# Designing a nanobody against a DSBA-like thioredoxin domain

How can a binder grip hydrophobic side chains that sit among charged ones? That was the problem posed by a DSBA-like thioredoxin domain-containing protein from Naviculales, where phenylalanines lay among acidic residues and lysines. Burying an aromatic ring is generally favorable, but stripping water from a neighboring charge carries a cost.

Target sequence: MTKQSWKIFWDLQCPFAKKNWERFPEIKKRFADQFDFSVYLTSLAFHPQAFPGQCAAKLIENFKGTDARFKFIDACYANQERYTNKALGDARMSEIDSVFCDIAKEAGILDEKFNEDFFLANVHDWTEVVKPAYEEHKIAMGYGVFGTPKHVIEDKLVLGTESSWGPDEWASIIDRLKSQ

Starting nanobody: DVQLVESGGGLVNPGGSLRLSCAASGRTSDIRVMGWFRQAPGKEREFVVAIFRGGLTYDAVSLEGRFTISRDNAKNTVYLQINSLRPEDTAVYYCASLSGSGERGIDDPNEYDYWGQGTLVTVSS

Backbone model:
Amino acid sequence: MTKQSWKIFWDLQCPFAKKNWERFPEIKKRFADQFDFSVYLTSLAFHPQAFPGQCAAKLIENFKGTDARFKFIDACYANQERYTNKALGDARMSEIDSVFCDIAKEAGILDEKFNEDFFLANVHDWTEVVKPAYEEHKIAMGYGVFGTPKHVIEDKLVLGTESSWGPDEWASIIDRLKSQ
Amino acid sequence: DVQLVESGGGLVNPGGSLRLSCAASGRTSDIRVMGWFRQAPGKEREFVVAIFRGGLTYDAVSLEGRFTISRDNAKNTVYLQINSLRPEDTAVYYCASLSGSGERGIDDPNEYDYWGQGTLVTVSS
Repeated sequence: MTKQSWKIFWDLQCPFAKKNWERFPEIKKRFADQFDFSVYLTSLAFHPQAFPGQCAAKLIENFKGTDARFKFIDACYANQERYTNKALGDARMSEIDSVFCDIAKEAGILDEKFNEDFFLANVHDWTEVVKPAYEEHKIAMGYGVFGTPKHVIEDKLVLGTESSWGPDEWASIIDRLKSQ
Repeated sequence: DVQLVESGGGLVNPGGSLRLSCAASGRTSDIRVMGWFRQAPGKEREFVVAIFRGGLTYDAVSLEGRFTISRDNAKNTVYLQINSLRPEDTAVYYCASLSGSGERGIDDPNEYDYWGQGTLVTVSS
């Protein structure tokens, strides 16, 4: 049977996206036989550090693959306090990039070639990083995602969800969506 | 489908230079990364260098910058310039292409969708 699509949209600076991320392993385990999950990063305008983090995630994905991207997203949410507006409100872009680079290093993603210097030199490459990261943002806009977390199941934006929902709450919604 | 054809291999003296070519045809608009790998006798296929569509490059640390990749977008061709050749560079050099994102990194040969037949480079001892 063909699995249904379940797109999830997160902003790395969003505390509600972090709550949804905390529940996501349980949700994925419960529903992986029915759904193909895709995680998209987007950046809300009032979260100035989110897009640099989204670019870091894209750089990592491009060179280290999607498993490393998920490791990075996990590490970012576990360290969200390091890149808040309070923490970095007046920081230069290079300081913001360094925080995400440090998070990637601490998560074990960097190596001899994909090192700090490579990361910092390339995290804002337009063609391979910034533009593709922005394409994720455009996908969010196309579905009407103007806040996070948001869920799009079979190309329909699911309204009225709570960030703290686990598998039982989602099971009820999925049953209702199937009856429509 | 993508077809890849390598050329430019041959016998060279130590310290010499060689330029390999990889011409891509077919659904080339889908290619995100073009890479070079090599396989010495009795060894596993190893990563050499890769280039993204936009020109960003990534090379293996062990090659010490002696290998330079470039791309002619109009011809859908990538080139591998090999300088300061050593006997240990003797190998069959393979071109490969990757259209999507893989689960691992671009230095893993299992991530690549299409492969050429290879071109032999022999560095005399």

All structures here were computed rather than measured, so every effect on binding is a prediction.

At the start, binder CDR2 residues F52, L56 and Y58 and CDR3 residue I106 surrounded target F63. CDR3 also made backbone hydrogen bonds to target F63, K64, T66 and D67. Each design was made from, and compared with, the best design so far.

## G102S and I106P

Together, G102S and I106P in CDR3 seemed to diminish predicted affinity greatly. Binder G102 and I106 had made backbone hydrogen bonds to target T66 and F63, respectively, and the variant could not be placed reliably. Proline lacks an amide hydrogen and serine is less flexible than glycine, so either might have disrupted that pairing.

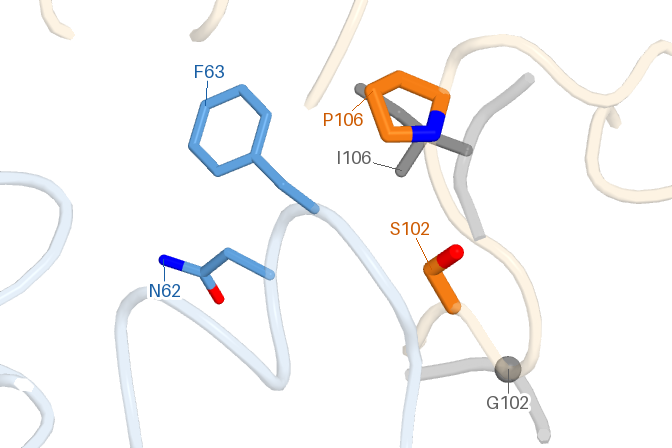
G102S and I106P near target N62 and F63, with old side chains gray, new ones orange and target residues blue. These views use one predicted model apiece and draw its polar contacts as dashes; a bond that most other predictions lack is treated as absent in the text.

## Y58W and D59E

Introducing Y58W and D59E into CDR2 sharply decreased predicted affinity. Binder Y58 had rested against target F63, K113, F114 and F118, while binder D59 formed a salt bridge with K113. No dependable complex emerged. Both side chains grew, making crowding plausible, though neither was tested alone.

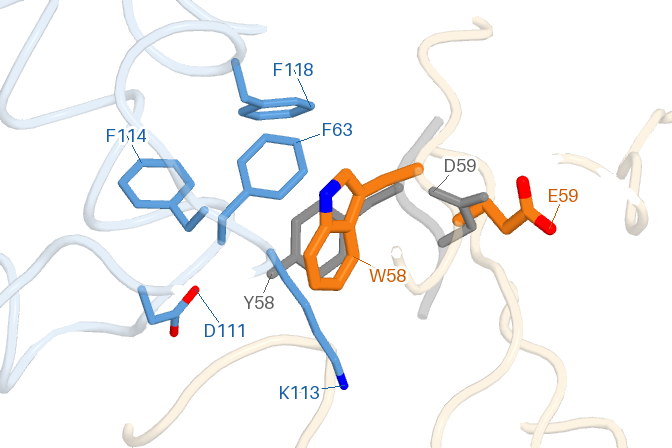
Y58W and D59E near target F63, K113, F114 and F118.

## Y58E and S101G

The variant with Y58E in CDR2 and S101G in CDR3 was predicted to bind far less tightly. Its position on the target was uncertain. Glutamate would bring a charge to the phenylalanines that tyrosine had covered, and glycine removed the side chain at a position touching target E61. Either could have hurt.

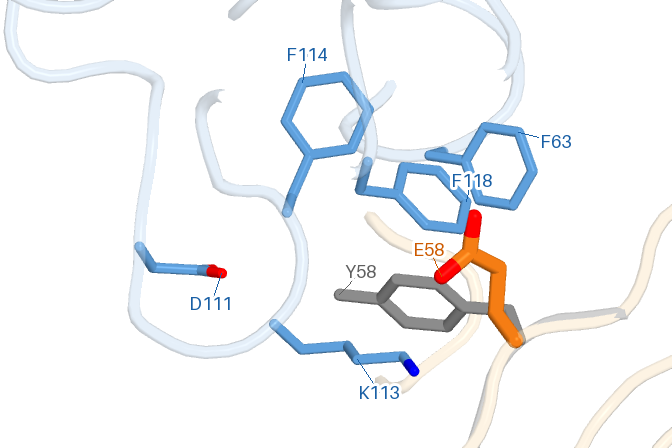
Y58E laid onto the earlier design's pose, near target F63, D111, K113 and F118.

## Y58L and S101V

The Y58L and S101V variant was a keeper, with far better predicted binding. Binder L58 still met target F63, K113 and F118 but not F114, and V101 touched target E61 as serine had. Binder F47 and D107 gained contact with target K113, although D107 also neared the like-charged target D111, and the binder's D59 salt bridge disappeared.

A compact leucine may have let the nanobody settle more favorably, but this design could not separate its contribution from valine's. Both were carried forward.

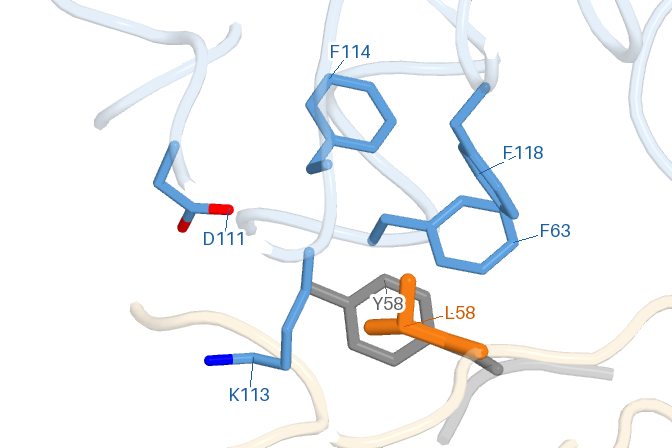
Y58L among target F63, K113, F114 and F118.

## R53K and V101P

Applied to the best design so far, R53K in CDR2 and V101P in CDR3 disfavored modeled binding. Binder position 53 only grazed target E128 with either residue, and proline still touched target E61. However, the backbone hydrogen bond from binder G105 to target K64 vanished, suggesting that proline may have reshaped the loop.

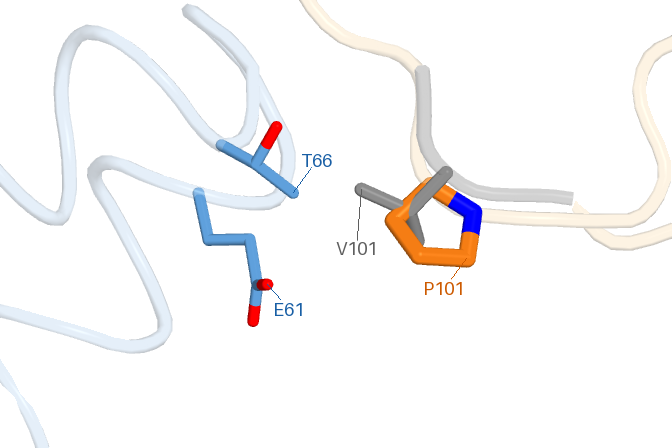
V101P beside target E61 and T66.

## F52L

F52L in CDR2 seemed to enhance predicted affinity and was carried forward. Phenylalanine had contacted target N62, F63 and E128, whereas leucine touched only the last two. The smaller residue probably preserved the useful hydrophobic contact without pressing a ring against the polar N62.

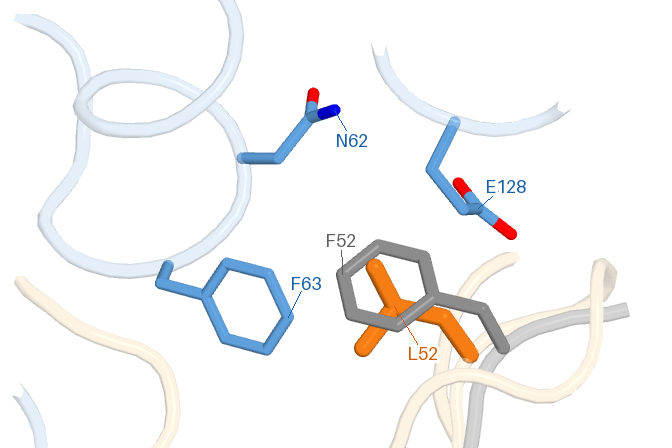
F52L beside target N62, F63 and E128.

## R32N and L56K

Introducing R32N into CDR1 and L56K into CDR2 greatly decreased computed affinity. Binder R32 had hydrogen-bonded to the backbone of target N62, and L56 had lain against target F63, N122, D125 and E128. The variant had no convincing placement. Asparagine may have been too short, or lysine too costly to bury, despite the acids nearby.

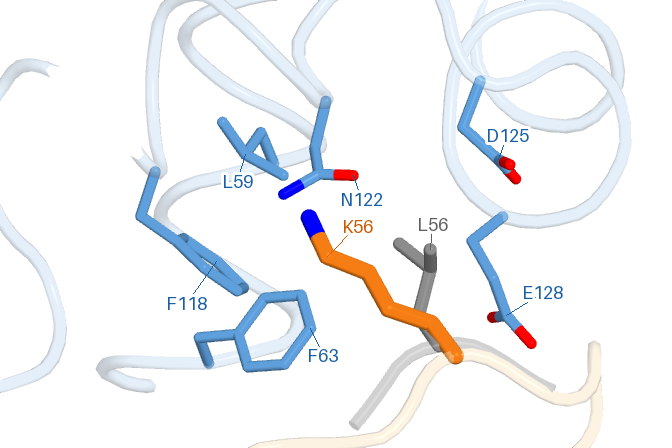
L56K laid onto the earlier design's pose, near target F63, N122, D125 and E128.

## R32M and I106T

With R32M in CDR1 and I106T in CDR3, the nanobody was expected to bind far less tightly. Methionine lost the hydrogen bond to target N62. Threonine kept both the backbone bond and the packing with target F63, but offered less hydrophobic surface. Either change might explain the decline, which new backbone bonds from binder G55 and L56 to target E128 did not offset.

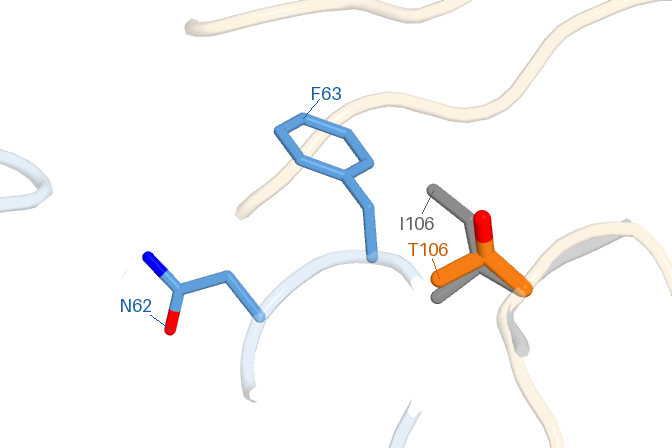
I106T beside target N62 and F63.

## E103H

The E103H variant in CDR3 brought no clear gain or loss in predicted binding and was set aside. Histidine kept the backbone bond to target D67, removed the negative charge beside it and added a hydrogen bond to target T66. These apparently favorable contacts did not explain the neutral result.

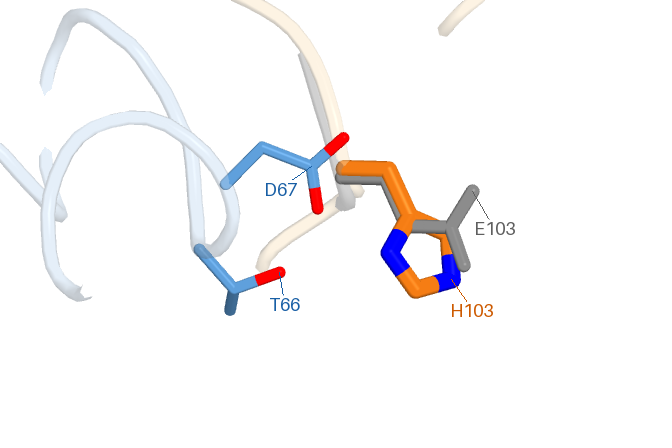
E103H beside target T66 and D67.

## L58Y and E103F

Applied together, L58Y in CDR2 and E103F in CDR3 strongly disfavored predicted binding. Tyrosine regained target F114, but binder F47 lost its contact with target K113. Phenylalanine kept only the backbone bond to target D67, so it may have traded charge repulsion for a ring with no packing partner.

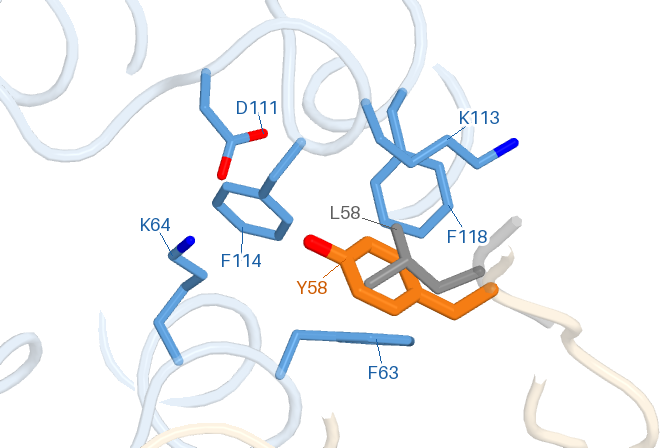
L58Y among target F63, K113, F114 and F118.

## L52P and L58V

L52P and L58V in CDR2 appeared to diminish modeled affinity severely. Both leucines had touched target F63, and without them no trustworthy complex was found. The shorter side chains may have failed to reach it, and proline may also have distorted CDR2.

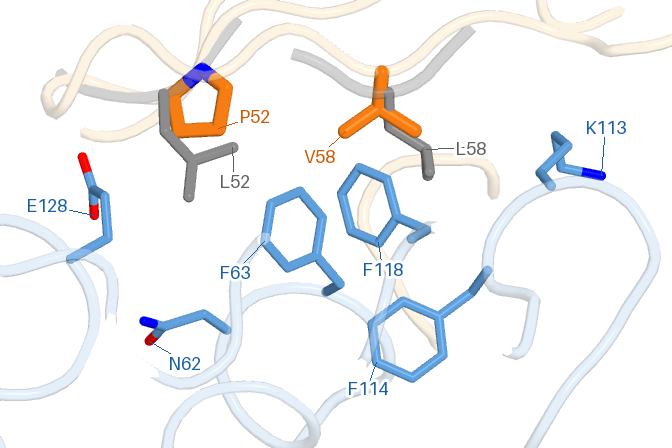
L58V and L52P laid onto the earlier design's pose, near target F63, K113, F118 and E128.

## L52T and V101F

Introducing L52T into CDR2 and V101F into CDR3 decreased predicted affinity by a wide margin. Threonine still touched target F63 and E128 and added a hydrogen bond to E128, while phenylalanine reached target N62 as well as E61. The added contacts did not account for the loss. Polarity beside F63, or bulk beside N62, may have cost more than they returned.

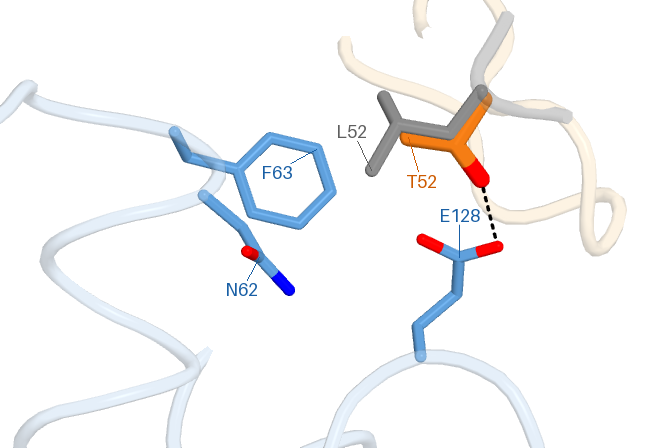
L52T beside target N62, F63 and E128.

## L56F and I106V

The variant with L56F in CDR2 and I106V in CDR3 was computed to bind much less tightly. Both original residues had leaned on target F63, and the new arrangement was unresolved. Since both positions stayed hydrophobic, size or shape probably mattered at one or both.

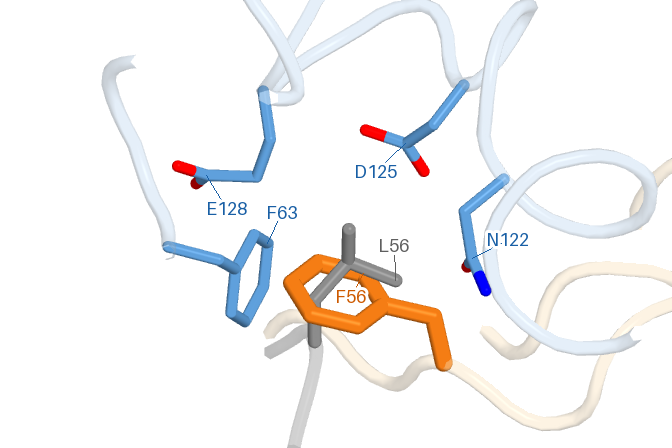
L56F near target F63, N122, D125 and E128.

## L58Y

The L58Y variant was dropped, with worse predicted binding. Tyrosine touched target F63, K113 and F118, just as leucine had, but binder framework residue F47 again parted from K113. This single substitution isolated a preference for leucine, perhaps because the larger ring kept the framework away from the target.

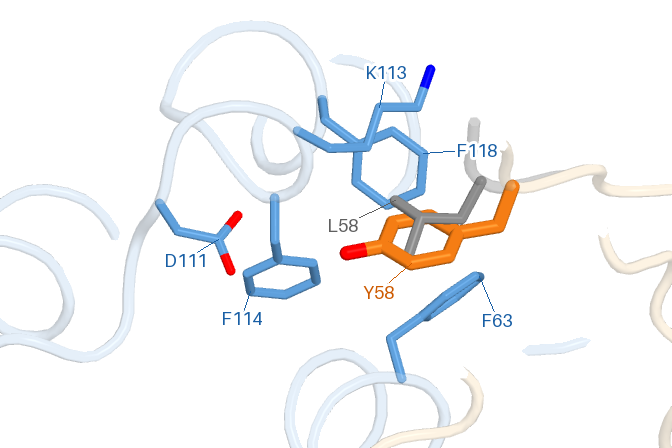
L58Y near target F63, D111, K113 and F118.

## L52W and L56R

Placed in CDR2, L52W and L56R heavily disfavored computed binding. Two leucines that had touched target F63 and E128 were replaced, and no reliable binding geometry remained. Tryptophan may have crowded the site, while arginine, like lysine earlier, would put a charge against the target's hydrophobic patch.

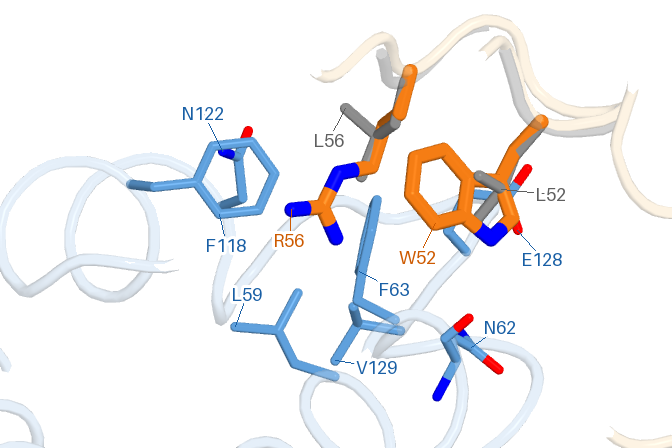
L56R and L52W laid onto the earlier design's pose, near target N62, F63, N122 and E128.

## D59L and E103R

D59L in CDR2 and E103R in CDR3 seemed to enhance predicted affinity, and both were carried forward. Binder position 59 only brushed target K113 before and after. Arginine retained the backbone bond to target D67, packed against it and replaced repulsion with a salt bridge. That made E103R the likelier contributor, although no design isolated it.

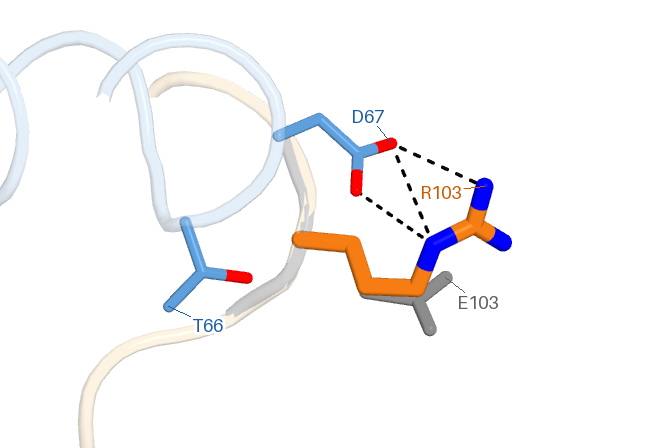
E103R beside target T66 and D67.

## L52F and L58Y

Introducing L52F and L58Y, the starting CDR2 aromatics, decreased predicted affinity. Phenylalanine again reached target N62 and tyrosine target F114, with the leucines' contacts retained. As the single substitutions had suggested, the rings touched more residues but probably fitted less well.

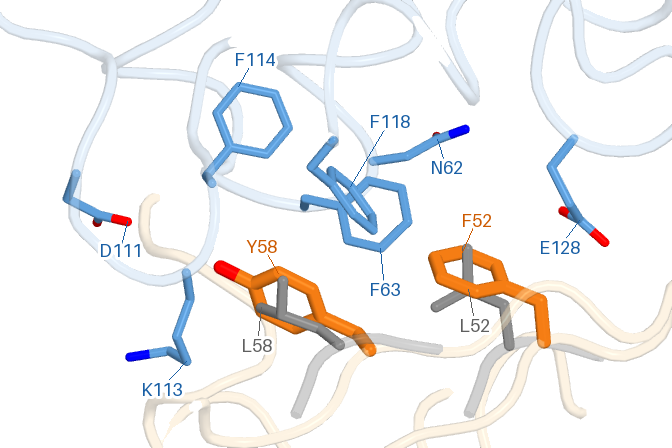
L58Y and L52F near target N62, F63, F114 and E128.

## The final design and the target's preferences

The best design overall carried F52L, Y58L, D59L, S101V and E103R. It had a confidently modeled interface and was predicted to bind far better than the start.

Final sequence: DVQLVESGGGLVNPGGSLRLSCAASGRTSDIRVMGWFRQAPGKEREFVVAILRGGLTLLAVSLEGRFTISRDNAKNTVYLQINSLRPEDTAVYYCASLSGVGRRGIDDPNEYDYWGQGTLVTVSS

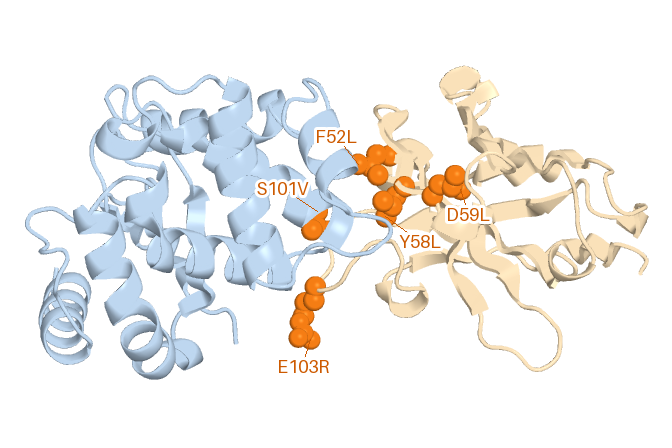
The final complex, with the target pale blue, the binder pale orange and side chains that differ from the start as orange spheres.

The predictions favored medium-sized aliphatic side chains around target F63: leucines at binder positions 52, 56 and 58, and isoleucine at 106. The evidence was firmest at 52 and 58, where single substitutions put leucine ahead of the original aromatics. Around this core, the favored design had binder R32 bonding to the backbone of target N62, V101 against target E61 and R103 paired with target D67. Binder G102, R103, G105 and I106 supplied backbone hydrogen bonds, while binder F47, V61 and D107 met target K113.

The predictions argued against bulky rings, charges or shorter side chains in the core, and against proline in the contacting loops, though mostly through paired substitutions. They favored a well-fitted hydrophobic core, intact backbone pairing and complementary charge at the edge.